A glutamate on one helix of CzcR, an HTH-type transcriptional regulator from the Bacillus cereus group, stands out in this binding site. The starting nanobody curls its CDR2 loop around it, offering hydrogen bonds from both backbone and side chain.

The target sequence: MNVFDFKVFTYVARLNSISLAAKELHMTQPAITHIINKLEKRYAITLFDRSRQGTILTENGKEFLVGVNRLLMEYEKLEETAFQLKNKSLYKIVLYKLN

The starting nanobody: QVQLVESGGGLVQPGGSLRLSCAASGFDLSFYGMNWYRQVPGQGLEWVTSIKVYGSTIYADSVKGRFTVSRDNPKSTVSLQMNSLKPEDTGVYYCMARYDFNRAILHWGQGTQVTVSS

Every structure here is predicted, and every verdict on binding comes from assessing those modelled interfaces, with nothing measured. Residues are numbered sequentially along each chain, without an antibody scheme. Each design makes one substitution in the running best, initially the starting nanobody.

What does I58R do in CDR2, where the isoleucine rests against the target's E80? It is predicted to be neutral, and the running best stays. The arginine forms a salt bridge with E80, touches target F83 and hydrogen-bonds to the backbone of target E79. But the pose shifts, binder K52 loses its own bridge to E80, and binder Y54 trades a hydrogen bond to target T10 for one to N69. Gains and losses probably cancel.

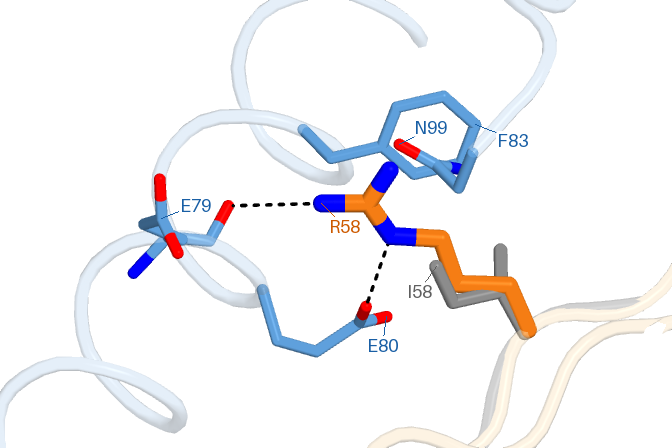
I58R near target E79, E80 and F83, with the old binder laid onto the new pose; the old side chain is gray, the new one orange and target residues blue. In every panel, a dashed line is a polar contact in that particular model; the text goes by what most predictions agree on, which may be fewer bonds.

How about Y54L? This CDR2 tyrosine lies against the target's K7, T10, L72, M73 and E76, hydrogen-bonding to T10 and, through its backbone, to E76. Predicted affinity decreases sharply. No reliable pose emerges, perhaps because leucine cannot reproduce the ring's shape or its polar tip.

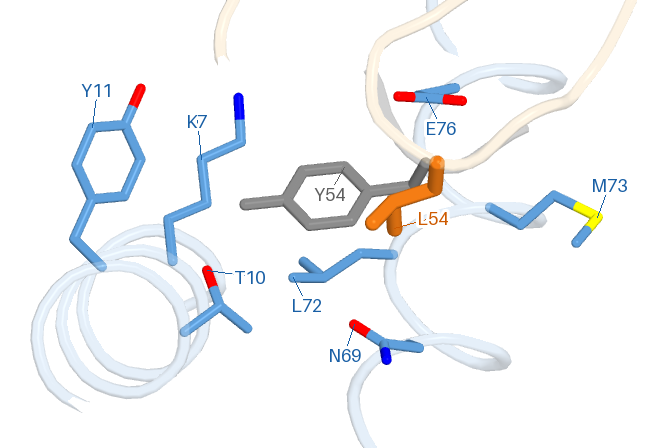
Y54L laid onto the earlier pose, among target K7, T10, L72, M73 and E76.

Next door, a glycine's backbone hydrogen-bonds to target E76, so what happens with G55K? The substitution is predicted to boost binding, and this design becomes the running best. The lysine only grazes target M73 and E76, while in CDR3, R98 gains a hydrogen bond to the backbone of target N99 and F101 meets target Y11. Positive charge near E76 may help, though such light contact does not settle the cause.

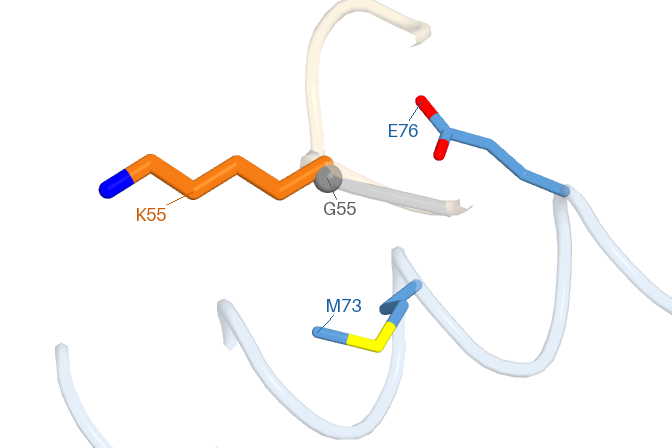
G55K beside target M73 and E76.

What follows from S56V? The CDR2 serine hydrogen-bonds to target E76 through both backbone and side chain, and leans on target K77. The change is predicted to be very harmful. Valine touches the target's M73, E76 and K77 but makes neither hydrogen bond, suggesting that packing cannot replace a polar grip on the glutamate.

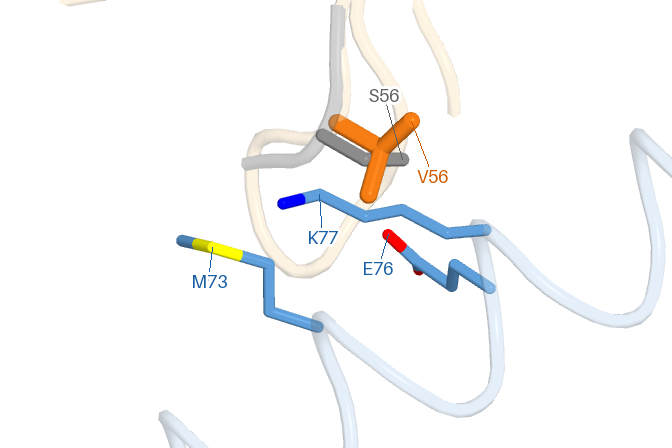
S56V with target M73, E76 and K77.

What if Y54F removes just the tyrosine's hydroxyl, the partner of target T10, and leaves the ring that lies against L72 and M73? This is predicted to diminish binding greatly. The complex can no longer be modelled with confidence, which points to the hydroxyl as an important anchor.

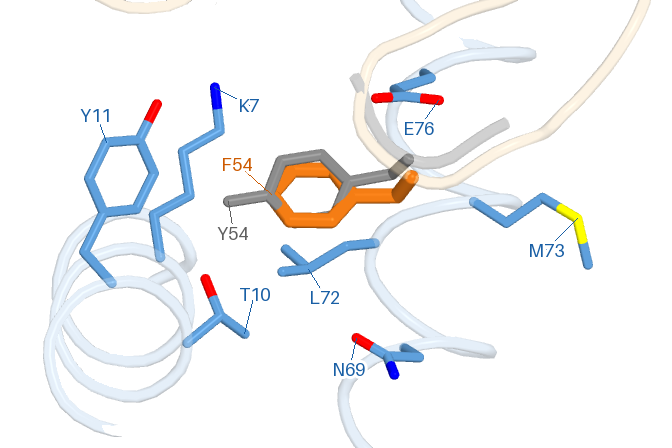
Y54F among target K7, T10, L72, M73 and E76.

Over in CDR3, how does M96Y fare, replacing a methionine that only brushes the target's terminal N99? It is predicted to be deleterious. The tyrosine sits against target L98 and hydrogen-bonds to its backbone, and framework W108 also reaches L98. These added contacts do not explain the decline, and the substitution is dropped.

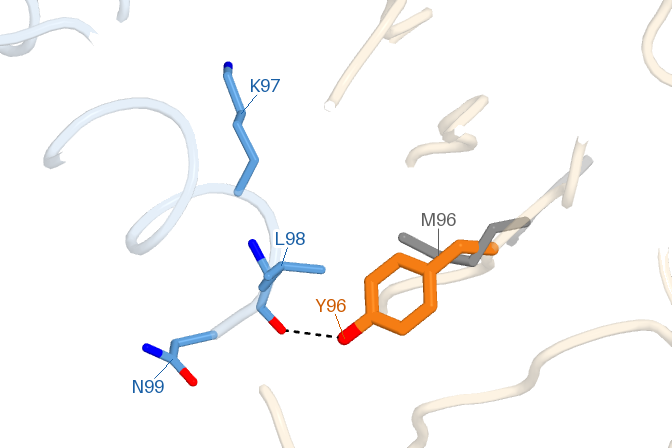
M96Y near target K97, L98 and N99.

S30 in CDR1 touches target R14 and makes a backbone hydrogen bond to it, so what does a negative charge do in S30D? The prediction is neutral, and the running best is unchanged. The aspartate forms a salt bridge with R14, as does binder D28. Possibly these pairings repay little more than the cost of pulling charges away from water.

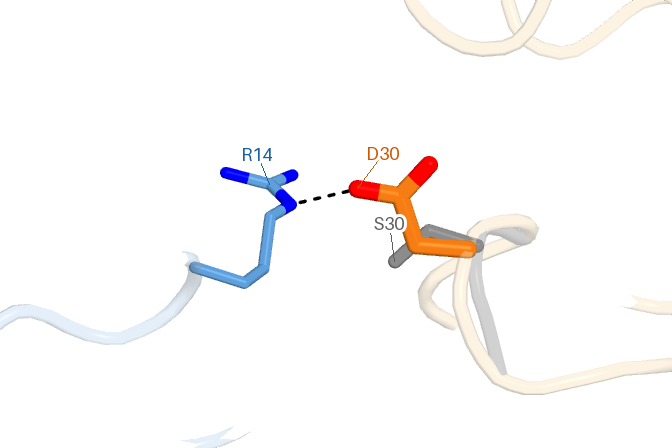
S30D beside target R14.

And F31K, at the neighbouring CDR1 phenylalanine that nestles against the target's Y11, R14, L15 and E24? Predicted affinity decreases steeply, leaving no trustworthy pose. A flexible, charged chain probably makes a poor cover for Y11 and L15, and R14 may repel it.

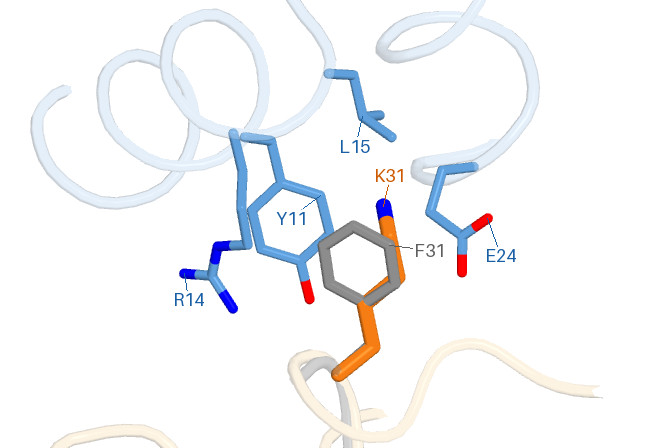
F31K laid onto the earlier pose, with target Y11, R14, L15 and E24.

What does K55L make of the recently added lysine's light contact with target M73 and E76? It is predicted to be strongly deleterious, and the nanobody's placement becomes uncertain. Since glycine and lysine both support a pose, a branched hydrophobic group may be ill-suited to this turn beside E76.

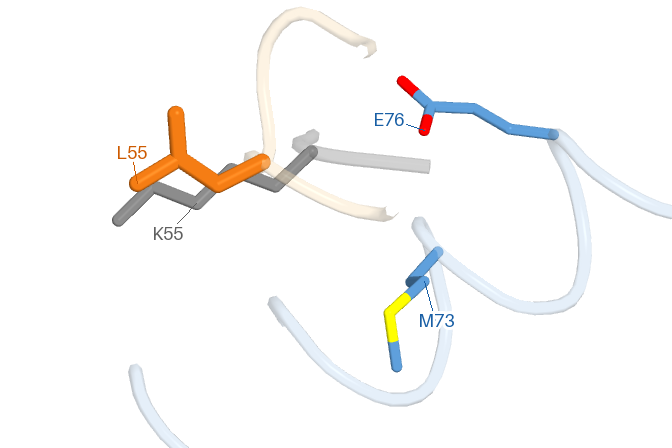
K55L beside target M73 and E76.

How does Y54L behave with K55 now in place? The binder's tyrosine still lies between target K7 and T10 on one side and L72, M73 and E76 on the other. Again the substitution is predicted to be very harmful. No dependable pose appears, so the lysine apparently cannot compensate for the missing ring and hydroxyl.

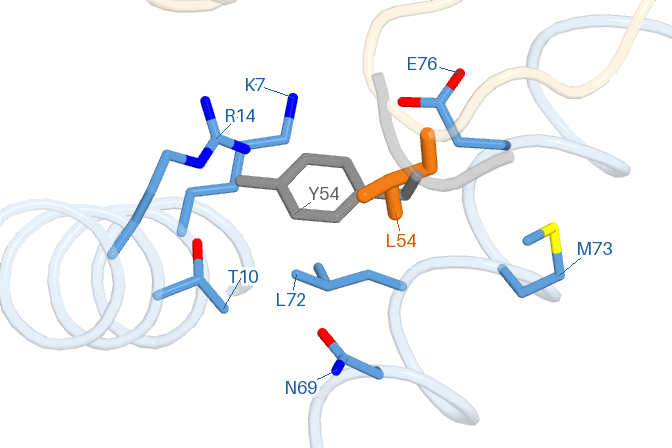
Y54L with target K7, T10, L72, M73 and E76.

What happens when F31W enlarges the ring facing target Y11, R14, L15 and E24? Predicted affinity decreases by a wide margin. Tryptophan touches the same residues, but the pose shifts and binder R98 loses its hydrogen bond to target N99. The extra bulk may displace the nanobody enough to disturb distant contacts.

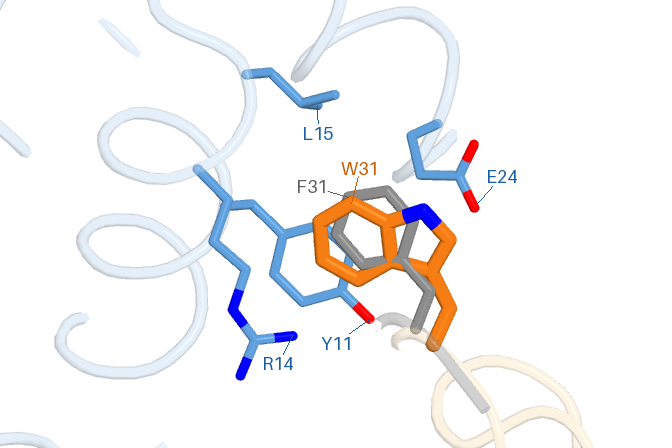
F31W with target Y11, R14, L15 and E24.

What about S56G, which removes the side chain that bonds to target E76 and rests on K77? It is predicted to diminish binding, though less severely than valine. The nanobody adopts a different pose, in which the glycine just skims target M73. Both replacements lack serine's hydroxyl, a likely shared cause.

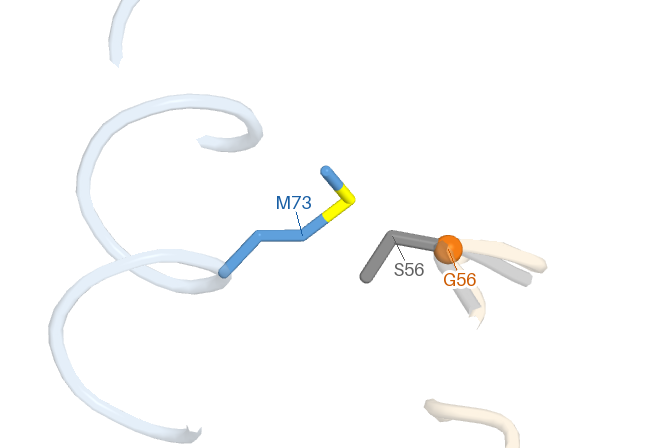
S56G near target M73, with the old binder laid onto the new pose.

How does a flexible chain, in Y54M, compare with the ring that contacts target L72 and M73 and bonds to T10? It is predicted to be highly deleterious. The modelling yields no convincing complex, presumably because methionine offers hydrophobic surface without a flat face or a hydroxyl.

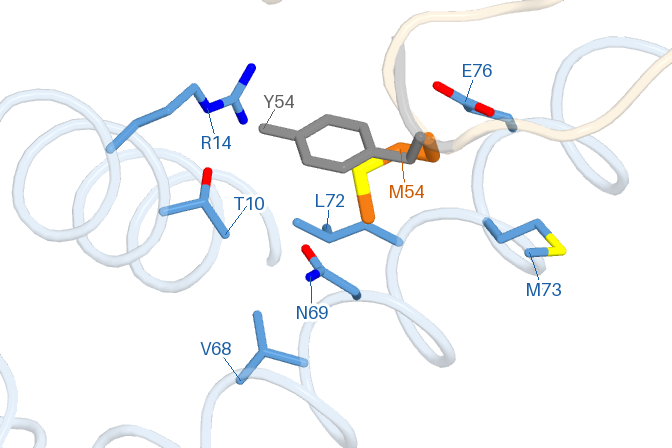
Y54M laid onto the earlier pose, near target T10, L72, M73 and E76.

And a larger aromatic, Y54W, in that same spot between target T10 and M73? Predicted affinity decreases drastically, with no well-defined pose. Tryptophan can donate a hydrogen bond, but its size and donor geometry probably do not match the space tyrosine occupies.

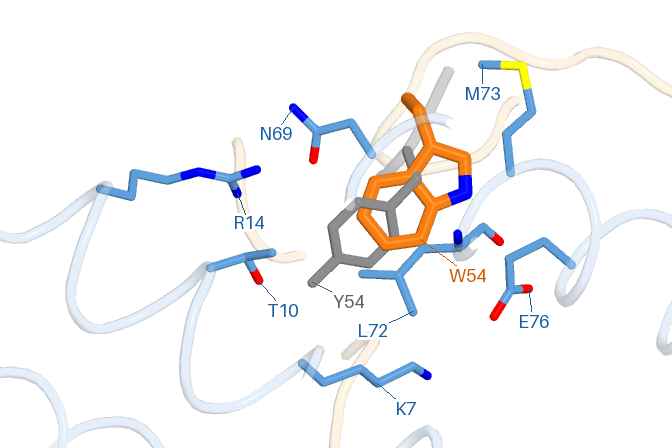
Y54W among target K7, T10, L72, M73 and E76.

What does F31Y do by adding a hydroxyl to the ring lying on target Y11, R14, L15 and E24? This is predicted to diminish binding severely. The nanobody sits differently, and the tyrosine finds no consistent contact with the target. The original position may have no room for a polar tip.

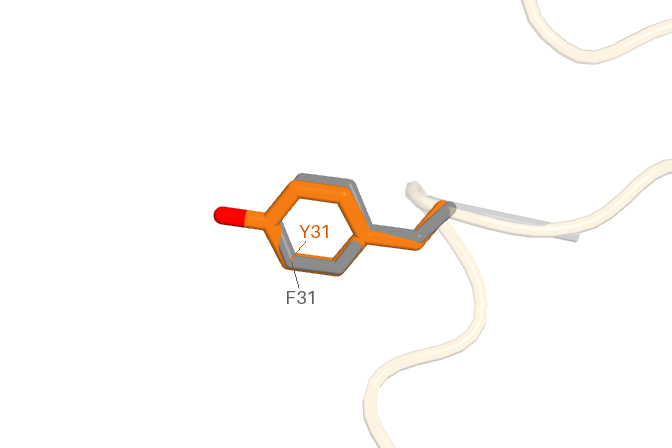
F31Y with the old binder laid onto the new pose and no target residue close enough to draw.

K52 in CDR2 lies along target E76 and forms a salt bridge with E80, so how does K52N turn out? It is predicted to be very harmful, and no pose is reliable. Asparagine is shorter and neutral, so it likely forfeits both reach and attraction to this acidic patch.

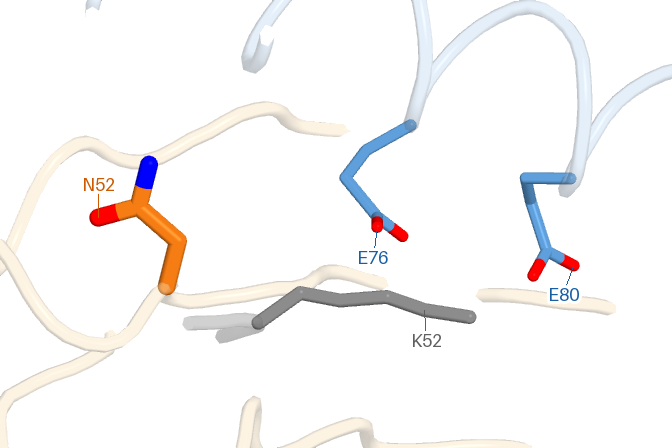
K52N near target E76 and E80.

What comes of R98Y, at the CDR3 arginine that hydrogen-bonds to the backbone of target N99? Predicted affinity decreases greatly. The tyrosine holds no lasting contact and the pose shifts. Framework Y37 and W108 gain contact with target L95 and L98 respectively, but binder F31 loses target E24, Y54 loses K7, and F101 loses Y11. The arginine may help set the orientation of the whole nanobody.

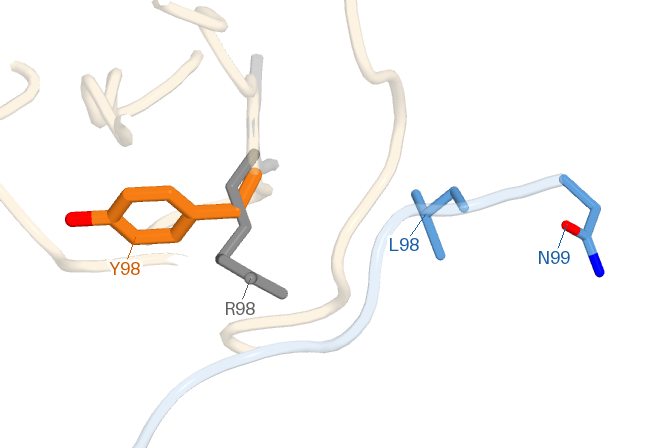
R98Y near target L98 and N99.

How about K52Y, putting a ring where the lysine meets target E76 and E80? The substitution is predicted to be strongly deleterious, and the complex cannot be placed with confidence. With small and large neutral replacements both faring badly, a slender, positively charged chain seems to be what fits.

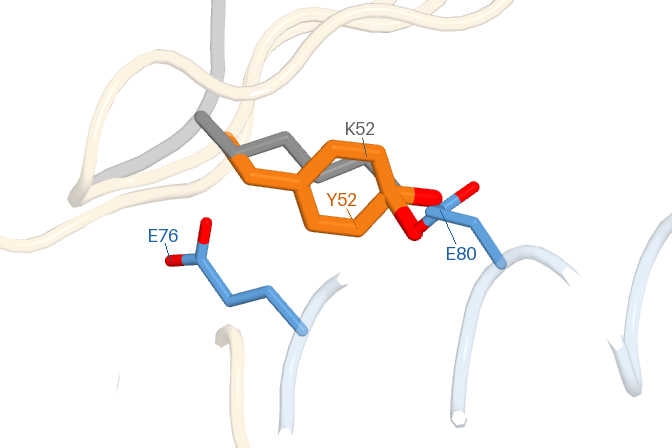
K52Y near target E76 and E80.

What happens with F101M, where the CDR3 phenylalanine sits against the target's F4, Y11 and L25? It is predicted to be beneficial, and the design becomes the running best. Methionine keeps the same partners, while in CDR1, D28 gains a salt bridge with target R14 and S30 loses its backbone hydrogen bond to it. A flexible chain may settle into this hydrophobic patch more comfortably, though the contacts alone do not show that.

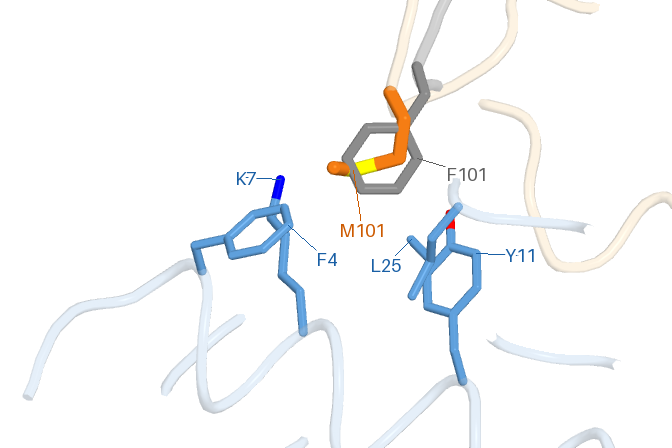
F101M with target F4, K7, Y11 and L25.

The best design overall carries G55K and F101M, and its predicted binding is far better than the starting nanobody's, with a confidently modelled interface.

Its sequence: QVQLVESGGGLVQPGGSLRLSCAASGFDLSFYGMNWYRQVPGQGLEWVTSIKVYKSTIYADSVKGRFTVSRDNPKSTVSLQMNSLKPEDTGVYYCMARYDMNRAILHWGQGTQVTVSS

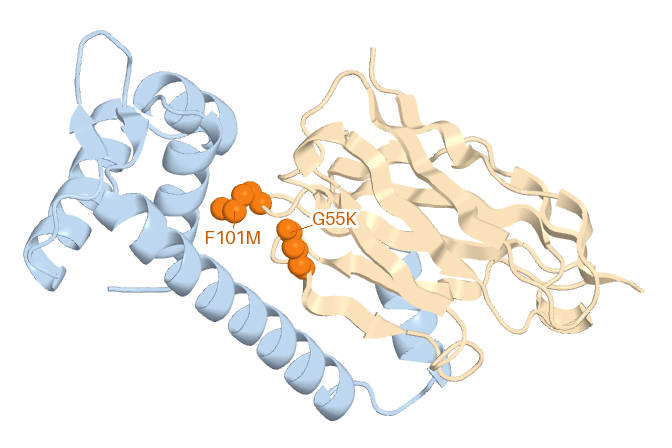
The whole final complex, with the target pale blue, the binder pale orange and the side chains changed by G55K and F101M as orange spheres.

For a binder to this face of CzcR, the predictions favor two closely fitted aromatics: tyrosine at binder position 54, hydrogen-bonded to target T10, and phenylalanine at 31, against target Y11, R14 and L15. Around the target's E76 and E80, they favor backbone hydrogen bonds from CDR2, serine at 56, and lysines at 52 and 55. In CDR3, they prefer arginine at 98, reaching the target's C-terminal backbone, and methionine at 101, on the patch formed by target F4, Y11 and L25.

The same predictions argue against altering either aromatic, even by a hydroxyl, against a branched hydrophobic residue at 55 or 56, and against glycine at 56 or giving up the basic side chains at 52 and 98. New contacts alone are a poor guide: extra salt bridges from binder positions 30 and 58 leave predicted affinity about the same, and tyrosine at 96 lowers it despite touching more of the target.